# Reshaping a minibinder against a bacterial nucleotidyltransferase domain protein

Our starting design was a 70-residue minibinder that sat with its first strand paired against a strand of its target, a bacterial nucleotidyltransferase domain-containing protein. All structures and outcomes here were computed, and none was checked by experiment.

Target sequence: MISRITNGTISNHIAGLCQSIVDKFRPHKVILFGSYAYGTPAPDSDIDLLVVMPYAGKEMEKMVEVRRLLDSSMPVDVLVKTPHQIEEQIGLGDLFINEVLEKGKVLYEAGDS

Starting binder: MKKRIEEVKLEPSLNENTFRFRAYVIFEDGEIVAFTLDLKAVSLKDVENYEEIYEAIKEEAKKRALEEVQ

Predicted structure:
């Protein structure tokens, strides 16, 4: 069971995770979703991160690559999608992706001055 | 009487050693059943059959969604 972390410490932890992803992968965007973004997190809640970046190869293999980079005392749930996948899912009215984009918190966006 | 599945969408994610699949089963009448399926990835070095895993999870999602709507 993972120990409860205070709100200020949680924000720093999430920011650190985001920075690690940005430093290694130079993604287009990192979005926090789920209970830490728009819900009421419980002590065992996951930090849910969507990483938007171009990549070659298989989606689940890329997820493993990204997840293995992260050193977290809290549970972290990682999704990876290309910008093309995001665009396609928006056009199809995908329920999951539209919720994430509507309610999620953008932690990092490339080209954001 | 019979419910027909129009589409199954899976959004995979990785939590430590557990692949998590957010499943959305969309029926032809517009009903959507949503749930999460977890698969422990006991060994990540043998992750060569992503497509086979993905299809197996889709079949399980269809089964559970049909049980839900009866």
């Amino acid at each position: 069971m993972i120990s409860r972390i205070t709100n200020g410490t949680i924000s720093n932890h999430i920011a650190g995770l985001c920075q690690s992803i940005v430093d290694k992968f130079r993604p287009h965007k990192v979005i926090l979703f789920g209970s830490y973004a728009y819900g009421t997190p419980a002590p065992d809640s996951d930090i849910d991160l969507l990483v938007v970046m171009p990549y070659a190869g298989k989606e689940m293999e890329k997820m493993v690559e990204v997840r293995r980079l992260l050193d977290s005392s809290m549970p972290v749930d990682v999704l990876v999608k290309t910008p093309h996948q995001i665009e396609e899912q928006i056009g199809l009215g995908d329920l999951f992706i539209n919720e994430v984009l509507e309610k999620g918190k953008v932690l990092y966006e490339a080209g954001d001055s | 009487m019979k419910k027909r599945i129009e589409e199954v969408k899976l959004e995979p994610s990785l939590n430590e050693n557990t692949f998590r699949f957010r499943a959305y089963v969309i029926f032809e009448d517009g009903e959507i059943v949503a749930f999460t399926l977890d698969l422990k990835a006991v060994s990540l070095k043998d992750v060569e059959n992503y497509e086979e895993i993905y299809e197996a999870i889709k079949e399980e999602a269809k089964k559970r969604a049909l049980e839900e709507v009866q």

On that first strand, binder L14 made a backbone hydrogen bond with target V78 and rested against target M63, V64 and R67. From the second strand, binder R20 and R22 formed salt bridges to an acidic patch comprising target D46, D48 and D77. Binder F19, F21 and Y50 gathered around target M60, while binder E11 and Y24 lay against target F96.

## 1. Candidate E11I/L14R/Y24R

With E11I/L14R/Y24R, predicted affinity fell below that of the starting design, our initial reference. Binder E11 had paired with target K81, while binder L14 and Y24 had covered largely hydrophobic surfaces. Arginine may have suited those surfaces poorly, especially beside target R67, but no reliable pose emerged to show it.

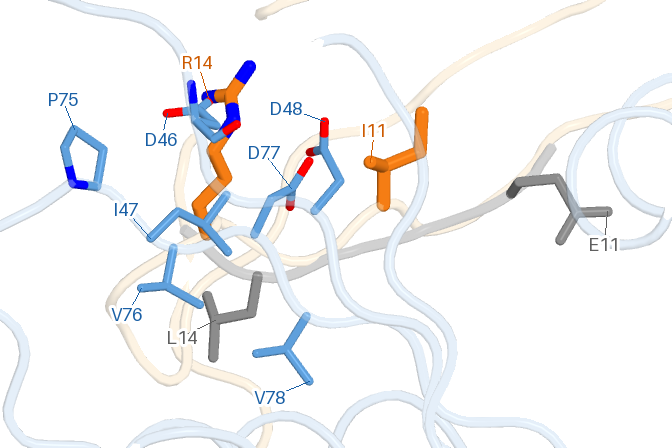
L14R and E11I overlaid on the earlier pose near target V76, D77 and V78, with old side chains gray, new ones orange and target residues blue. Throughout, dashed lines are the polar contacts of just the one model drawn; some don't hold up in repeat predictions, and the text doesn't count them.

## 2. Candidate S13G/N15P

S13G/N15P gave a poorer predicted binder. On the first strand, binder S13 and N15 had hydrogen-bonded to target D77 and D46, respectively. The variant could not be placed with confidence. Both polar groups were gone, and flexible glycine and restrictive proline may also have unsettled the strand.

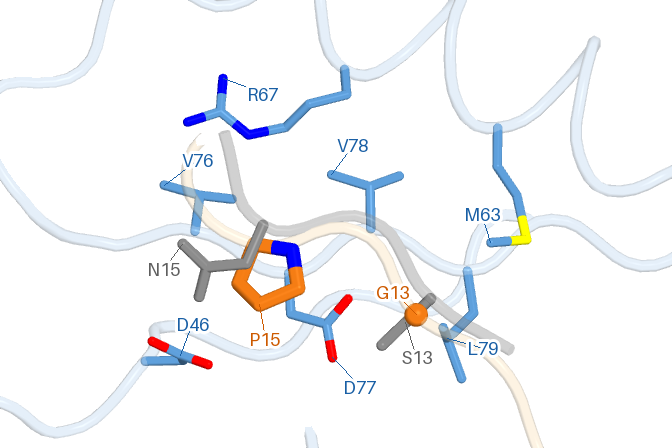
N15P and S13G near target D46, D77 and L79.

## 3. Candidate L14F/E16H/R22P

The predicted effect of L14F/E16H/R22P was negative. No dependable pose was found. The edits enlarged binder L14, altered a loop residue that only grazed the target, and removed the arginine bridging target D48 and D77. Proline, lacking a backbone NH, may also have disrupted the second strand.

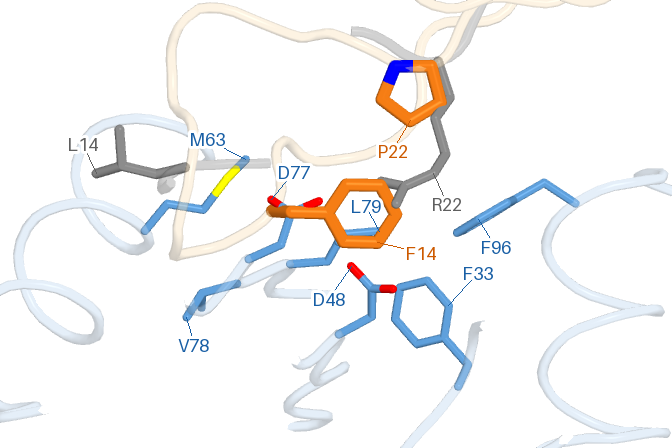
L14F and R22P overlaid on the earlier pose near target D48, M63, D77 and F96.

## 4. Candidate E11H

E11H raised predicted affinity sharply. This first-strand glutamate had formed a salt bridge with target K81 and a hydrogen bond with target Q89, but sat close to the like charge of target D94. Histidine hydrogen-bonded to both K81 and D94 and nestled against target F96 and I97.

Relieving the repulsion while adding a ring probably explained the gain, even though binder K9 lost its salt bridge to target D94. This candidate became the reference.

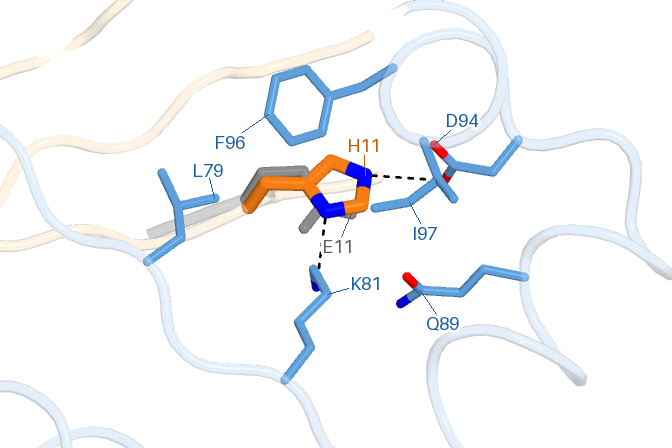
E11H among target K81, Q89, D94, F96 and I97.

## 5. Candidate S13V

Predicted binding was much weaker with S13V. Binder S13 had offered a hydrogen bond to target D77 while fitting against target L79. Valine yielded no trustworthy pose, although it generally suits strands, so the lost hydroxyl or the added branching was the likelier cause.

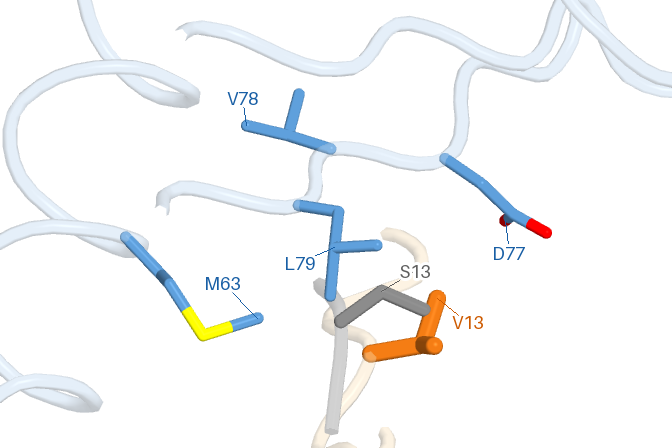
S13V beside target D77, V78 and L79.

## 6. Candidate S13V/F19I

S13V/F19I produced a steep fall in predicted affinity. Binder F19, on the second strand, had lain against target M60 and M63, and the variant's placement was uncertain. Since S13V alone had caused a large loss, we learned little about the isoleucine.

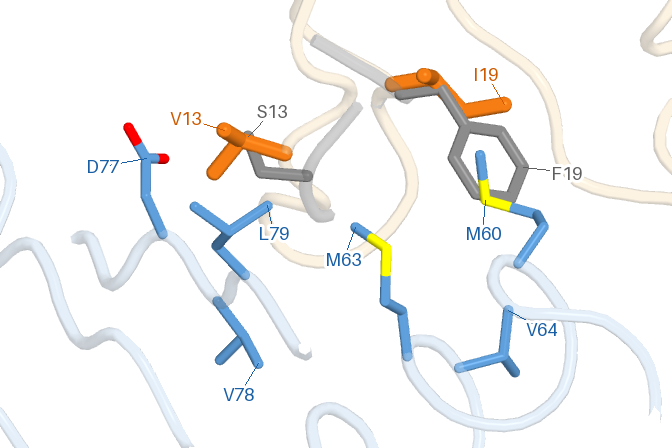
S13V and F19I near target M60, M63 and D77.

## 7. Candidate E48Q

E48Q left predicted affinity essentially unchanged. Binder E48, on the first helix, had only brushed target K58, and glutamine made no lasting contact. The charge at this peripheral position seemed to matter little, and the edit was not kept.

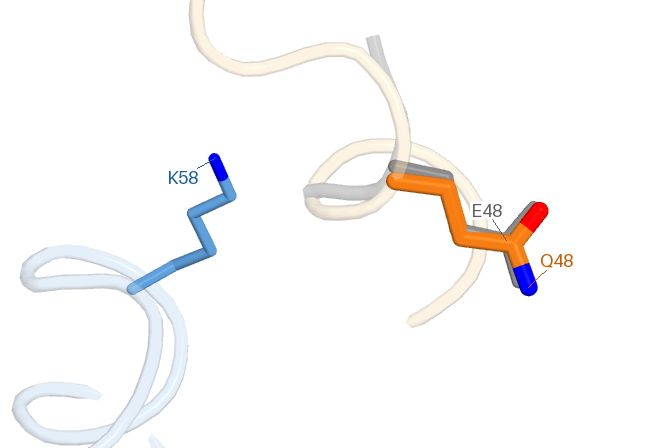
E48Q near target K58.

## 8. Candidate F21I/R22I/E48D

F21I/R22I/E48D made a far poorer predicted binder. On the second strand, binder F21 had covered target M60, while binder R22 had bridged target D48 and D77 and leaned on target F33 and F96. Losing those salt bridges plausibly hurt, but with three edits and no settled pose, the cause remained open.

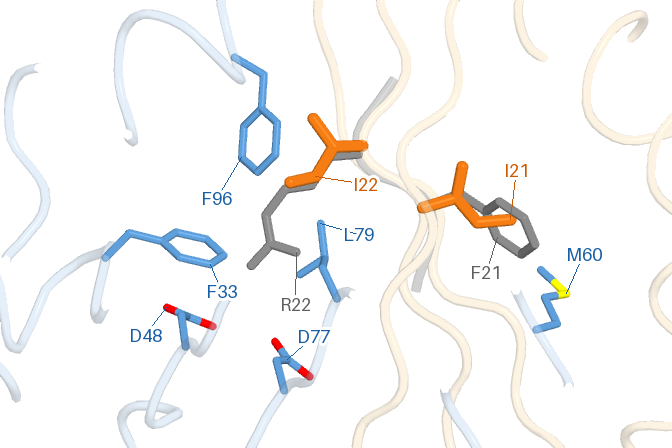
R22I and F21I near target D48, M60, D77 and F96.

## 9. Candidate N17Q/R22K

Predicted affinity decreased with N17Q/R22K. Binder loop position 17 had no stable target contact before or after. Lysine at 22 still reached target D77 and F96, but no longer D48 or F33. Positive charge alone seemed insufficient, perhaps because arginine's broad, flat end could serve more partners.

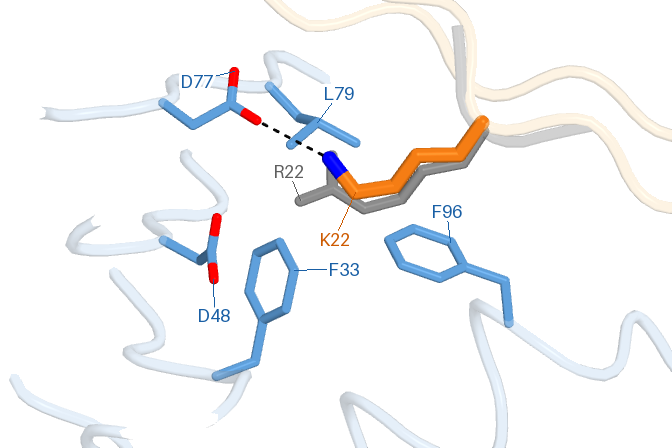
R22K among target F33, D48, D77 and F96.

## 10. Candidate E16Q/Y50F

E16Q/Y50F had a positive predicted effect. Binder loop residue 16 still only skimmed target R67 and V76, and helix residue 50 stayed against target M60 without its hydroxyl. Binder V47 gained contact with target V64, while binder P12 and F19 lost theirs with target M63. These shifts did not clearly explain the gain. Both edits entered the reference.

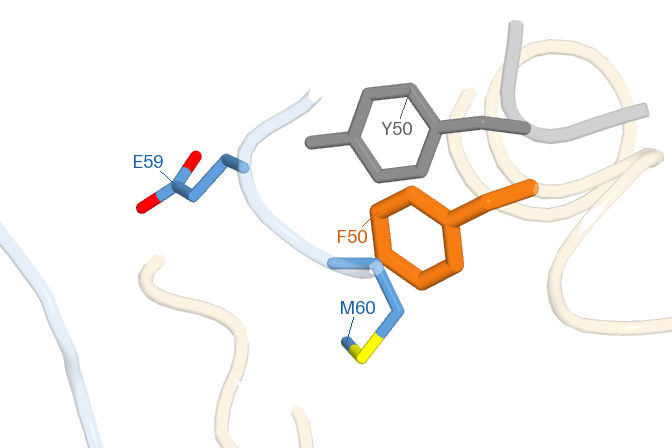
Y50F beside target E59 and M60.

## 11. Candidate K9I

K9I weakened predicted binding. Binder K9, on the first strand, had made glancing contact with target L92 and D94, and isoleucine brushed only D94. Even without a salt bridge, a positive charge near that aspartate may have been useful.

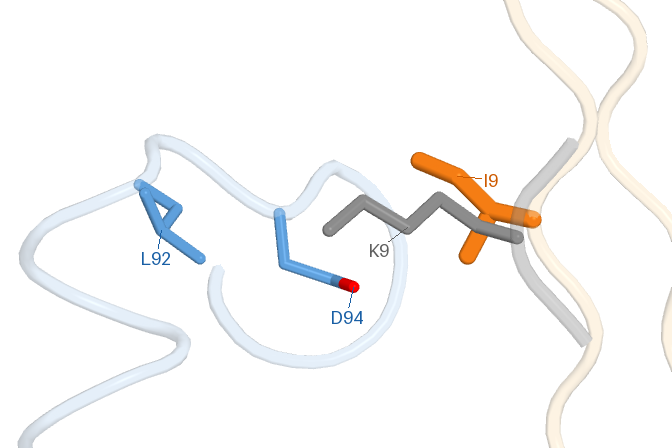
K9I near target L92 and D94.

## 12. Candidate L14I/F50L

With L14I/F50L, predicted affinity fell. Binder I14 kept the backbone bond to target V78 but lost the contact with target M60 that leucine had made in the reference. Binder L50 still touched M60, while binder V47 parted from target V64. Side-chain shape apparently mattered on this surface, though neither edit was tested alone.

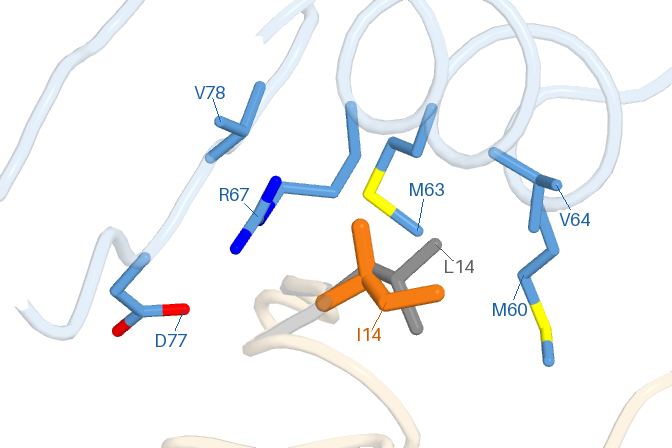
L14I among target M60, M63, V64, R67 and V78.

## 13. Candidate Q16D/R20K

The predicted effect of Q16D/R20K was negative. Binder D16 gained a salt bridge to target R67, but binder K20 held only target D46, where arginine had also held D77. As at position 22, lysine engaged one aspartate instead of two, and the new loop contact seemingly could not compensate.

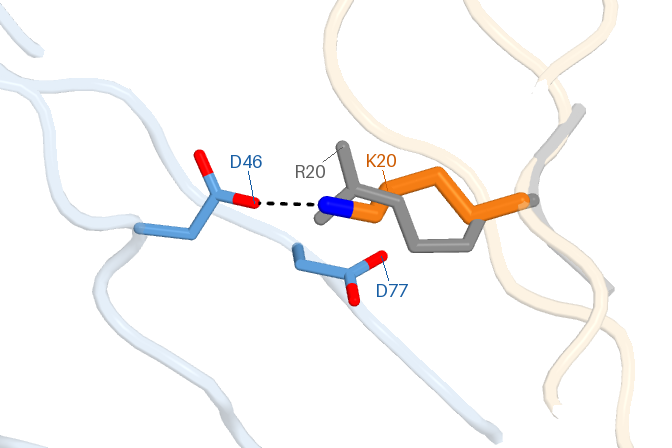
R20K beside target D46 and D77.

## 14. Candidate K9R/I32V/L37I

Predicted affinity rose with K9R/I32V/L37I. Binder R9 formed a salt bridge with target D94, which lysine had scarcely reached. On the third strand, binder V32 preserved the contact with target L95, and position 37 still had no steady partner on the target. The salt bridge was a plausible explanation, though it was not isolated. All three edits were carried forward.

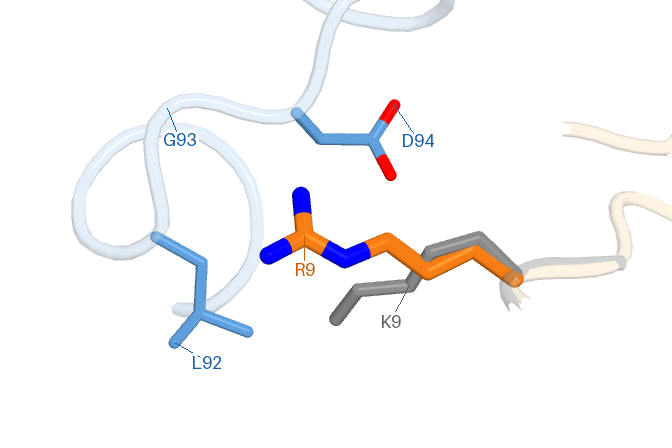
K9R near target L92, G93 and D94.

## 15. Candidate R20N/R22M/E48G

R20N/R22M/E48G made predicted binding far weaker. Binder N20 hardly reached target D77, binder M22 settled against target L79 and F96, and binder G48 lost a faint contact with target K58. The salt bridges to the acidic patch had vanished, and hydrophobic contact appeared to be a poor substitute.

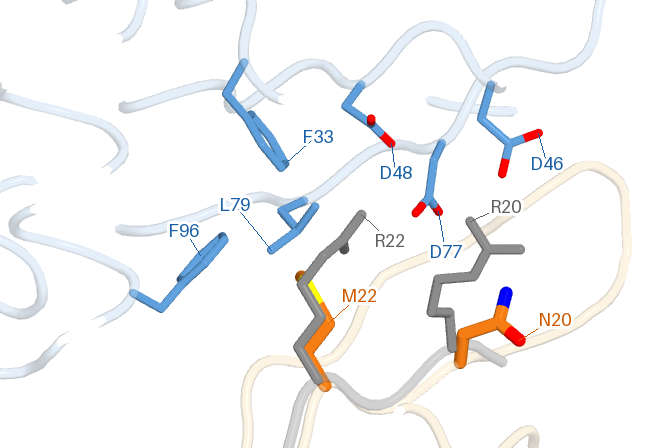
R22M and R20N near target D46, D48, D77 and F96.

## 16. Candidate S13K/L14M/E51H

Predicted affinity decreased greatly with S13K/L14M/E51H. No convincing pose emerged. Binder E51 had been peripheral, whereas S13 and L14 lay at the heart of the strand pairing. Lysine might have complemented target D77 in charge yet been too bulky, although the other edits could have contributed.

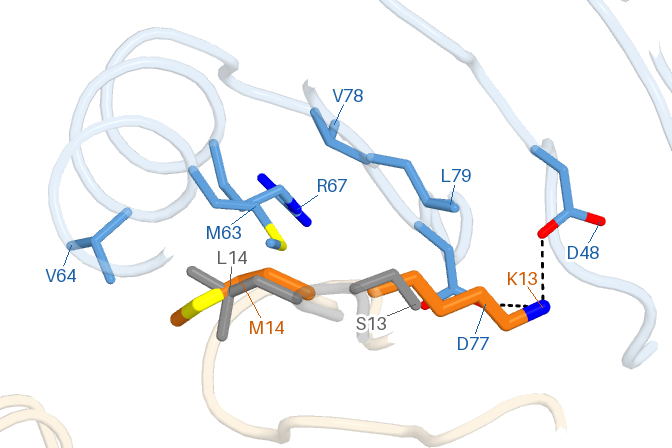
L14M and S13K near target M63, V64, D77 and L79.

## 17. Candidate N15L/Q16G

N15L/Q16G gave a better predicted binder. At binder position 15, leucine gave up the hydrogen bond to target D46 but spread across target D46 and P75 as well as V76 and D77, which asparagine had already touched. Binder G16 remained only lightly engaged. Broader packing, a more flexible loop, or both may have helped, and the pair was kept.

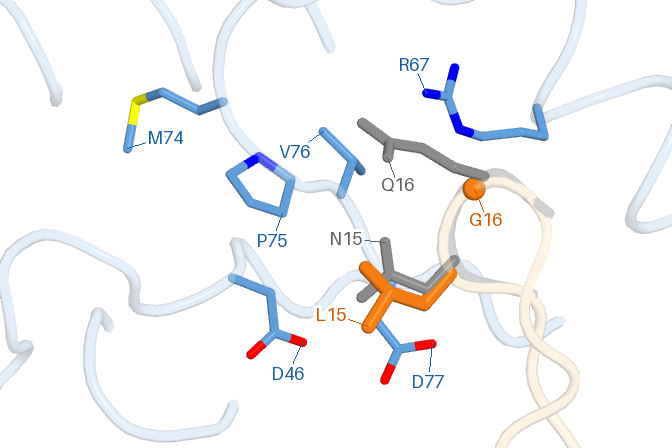
N15L and Q16G near target D46, R67, P75, V76 and D77.

## What the predictions favored

Candidate 17 was the best overall. It carried K9R/E11H/N15L/E16G/I32V/L37I/Y50F, and its predicted binding was far stronger than that of the start.

Final binder: MKKRIEEVRLHPSLLGNTFRFRAYVIFEDGEVVAFTIDLKAVSLKDVENFEEIYEAIKEEAKKRALEEVQ

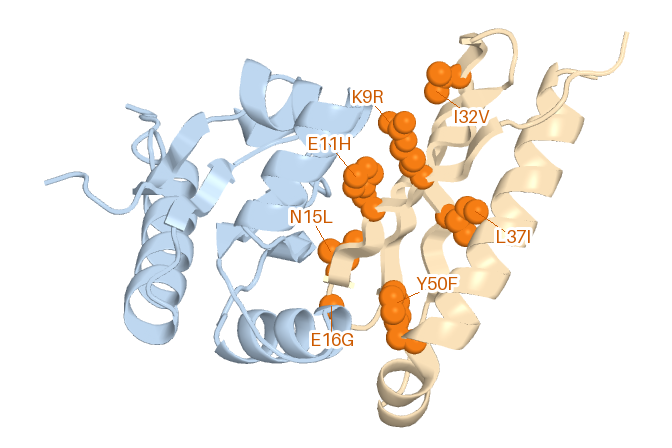
The final complex, with the target pale blue, the binder pale orange and side chains that differ from the start as orange spheres.

So what did this target want? Along the binder's first strand, the predictions favored serine at 13 for its small polar fit against target D77, and leucine at 14, pairing with target V78 and covering the helix around target M63. Near target D94 they favored histidine at binder position 11, the clearest single gain, and a positive side chain at 9. Leucine at 15 was favored in company with glycine at 16.

On the second strand, the predictions favored arginines at binder positions 20 and 22, each engaging two target aspartates. The best design also kept hydrophobic cover, with binder F19 and F50 on target M60 and binder Y24 and V32 around target L95 and F96.

They disfavored an acidic side chain at binder position 11 and valine at 13. With less certainty, because the edits came in groups, they also argued against proline in the contacting strands, replacing binder L14, and exchanging binder R20 or R22, even for lysine.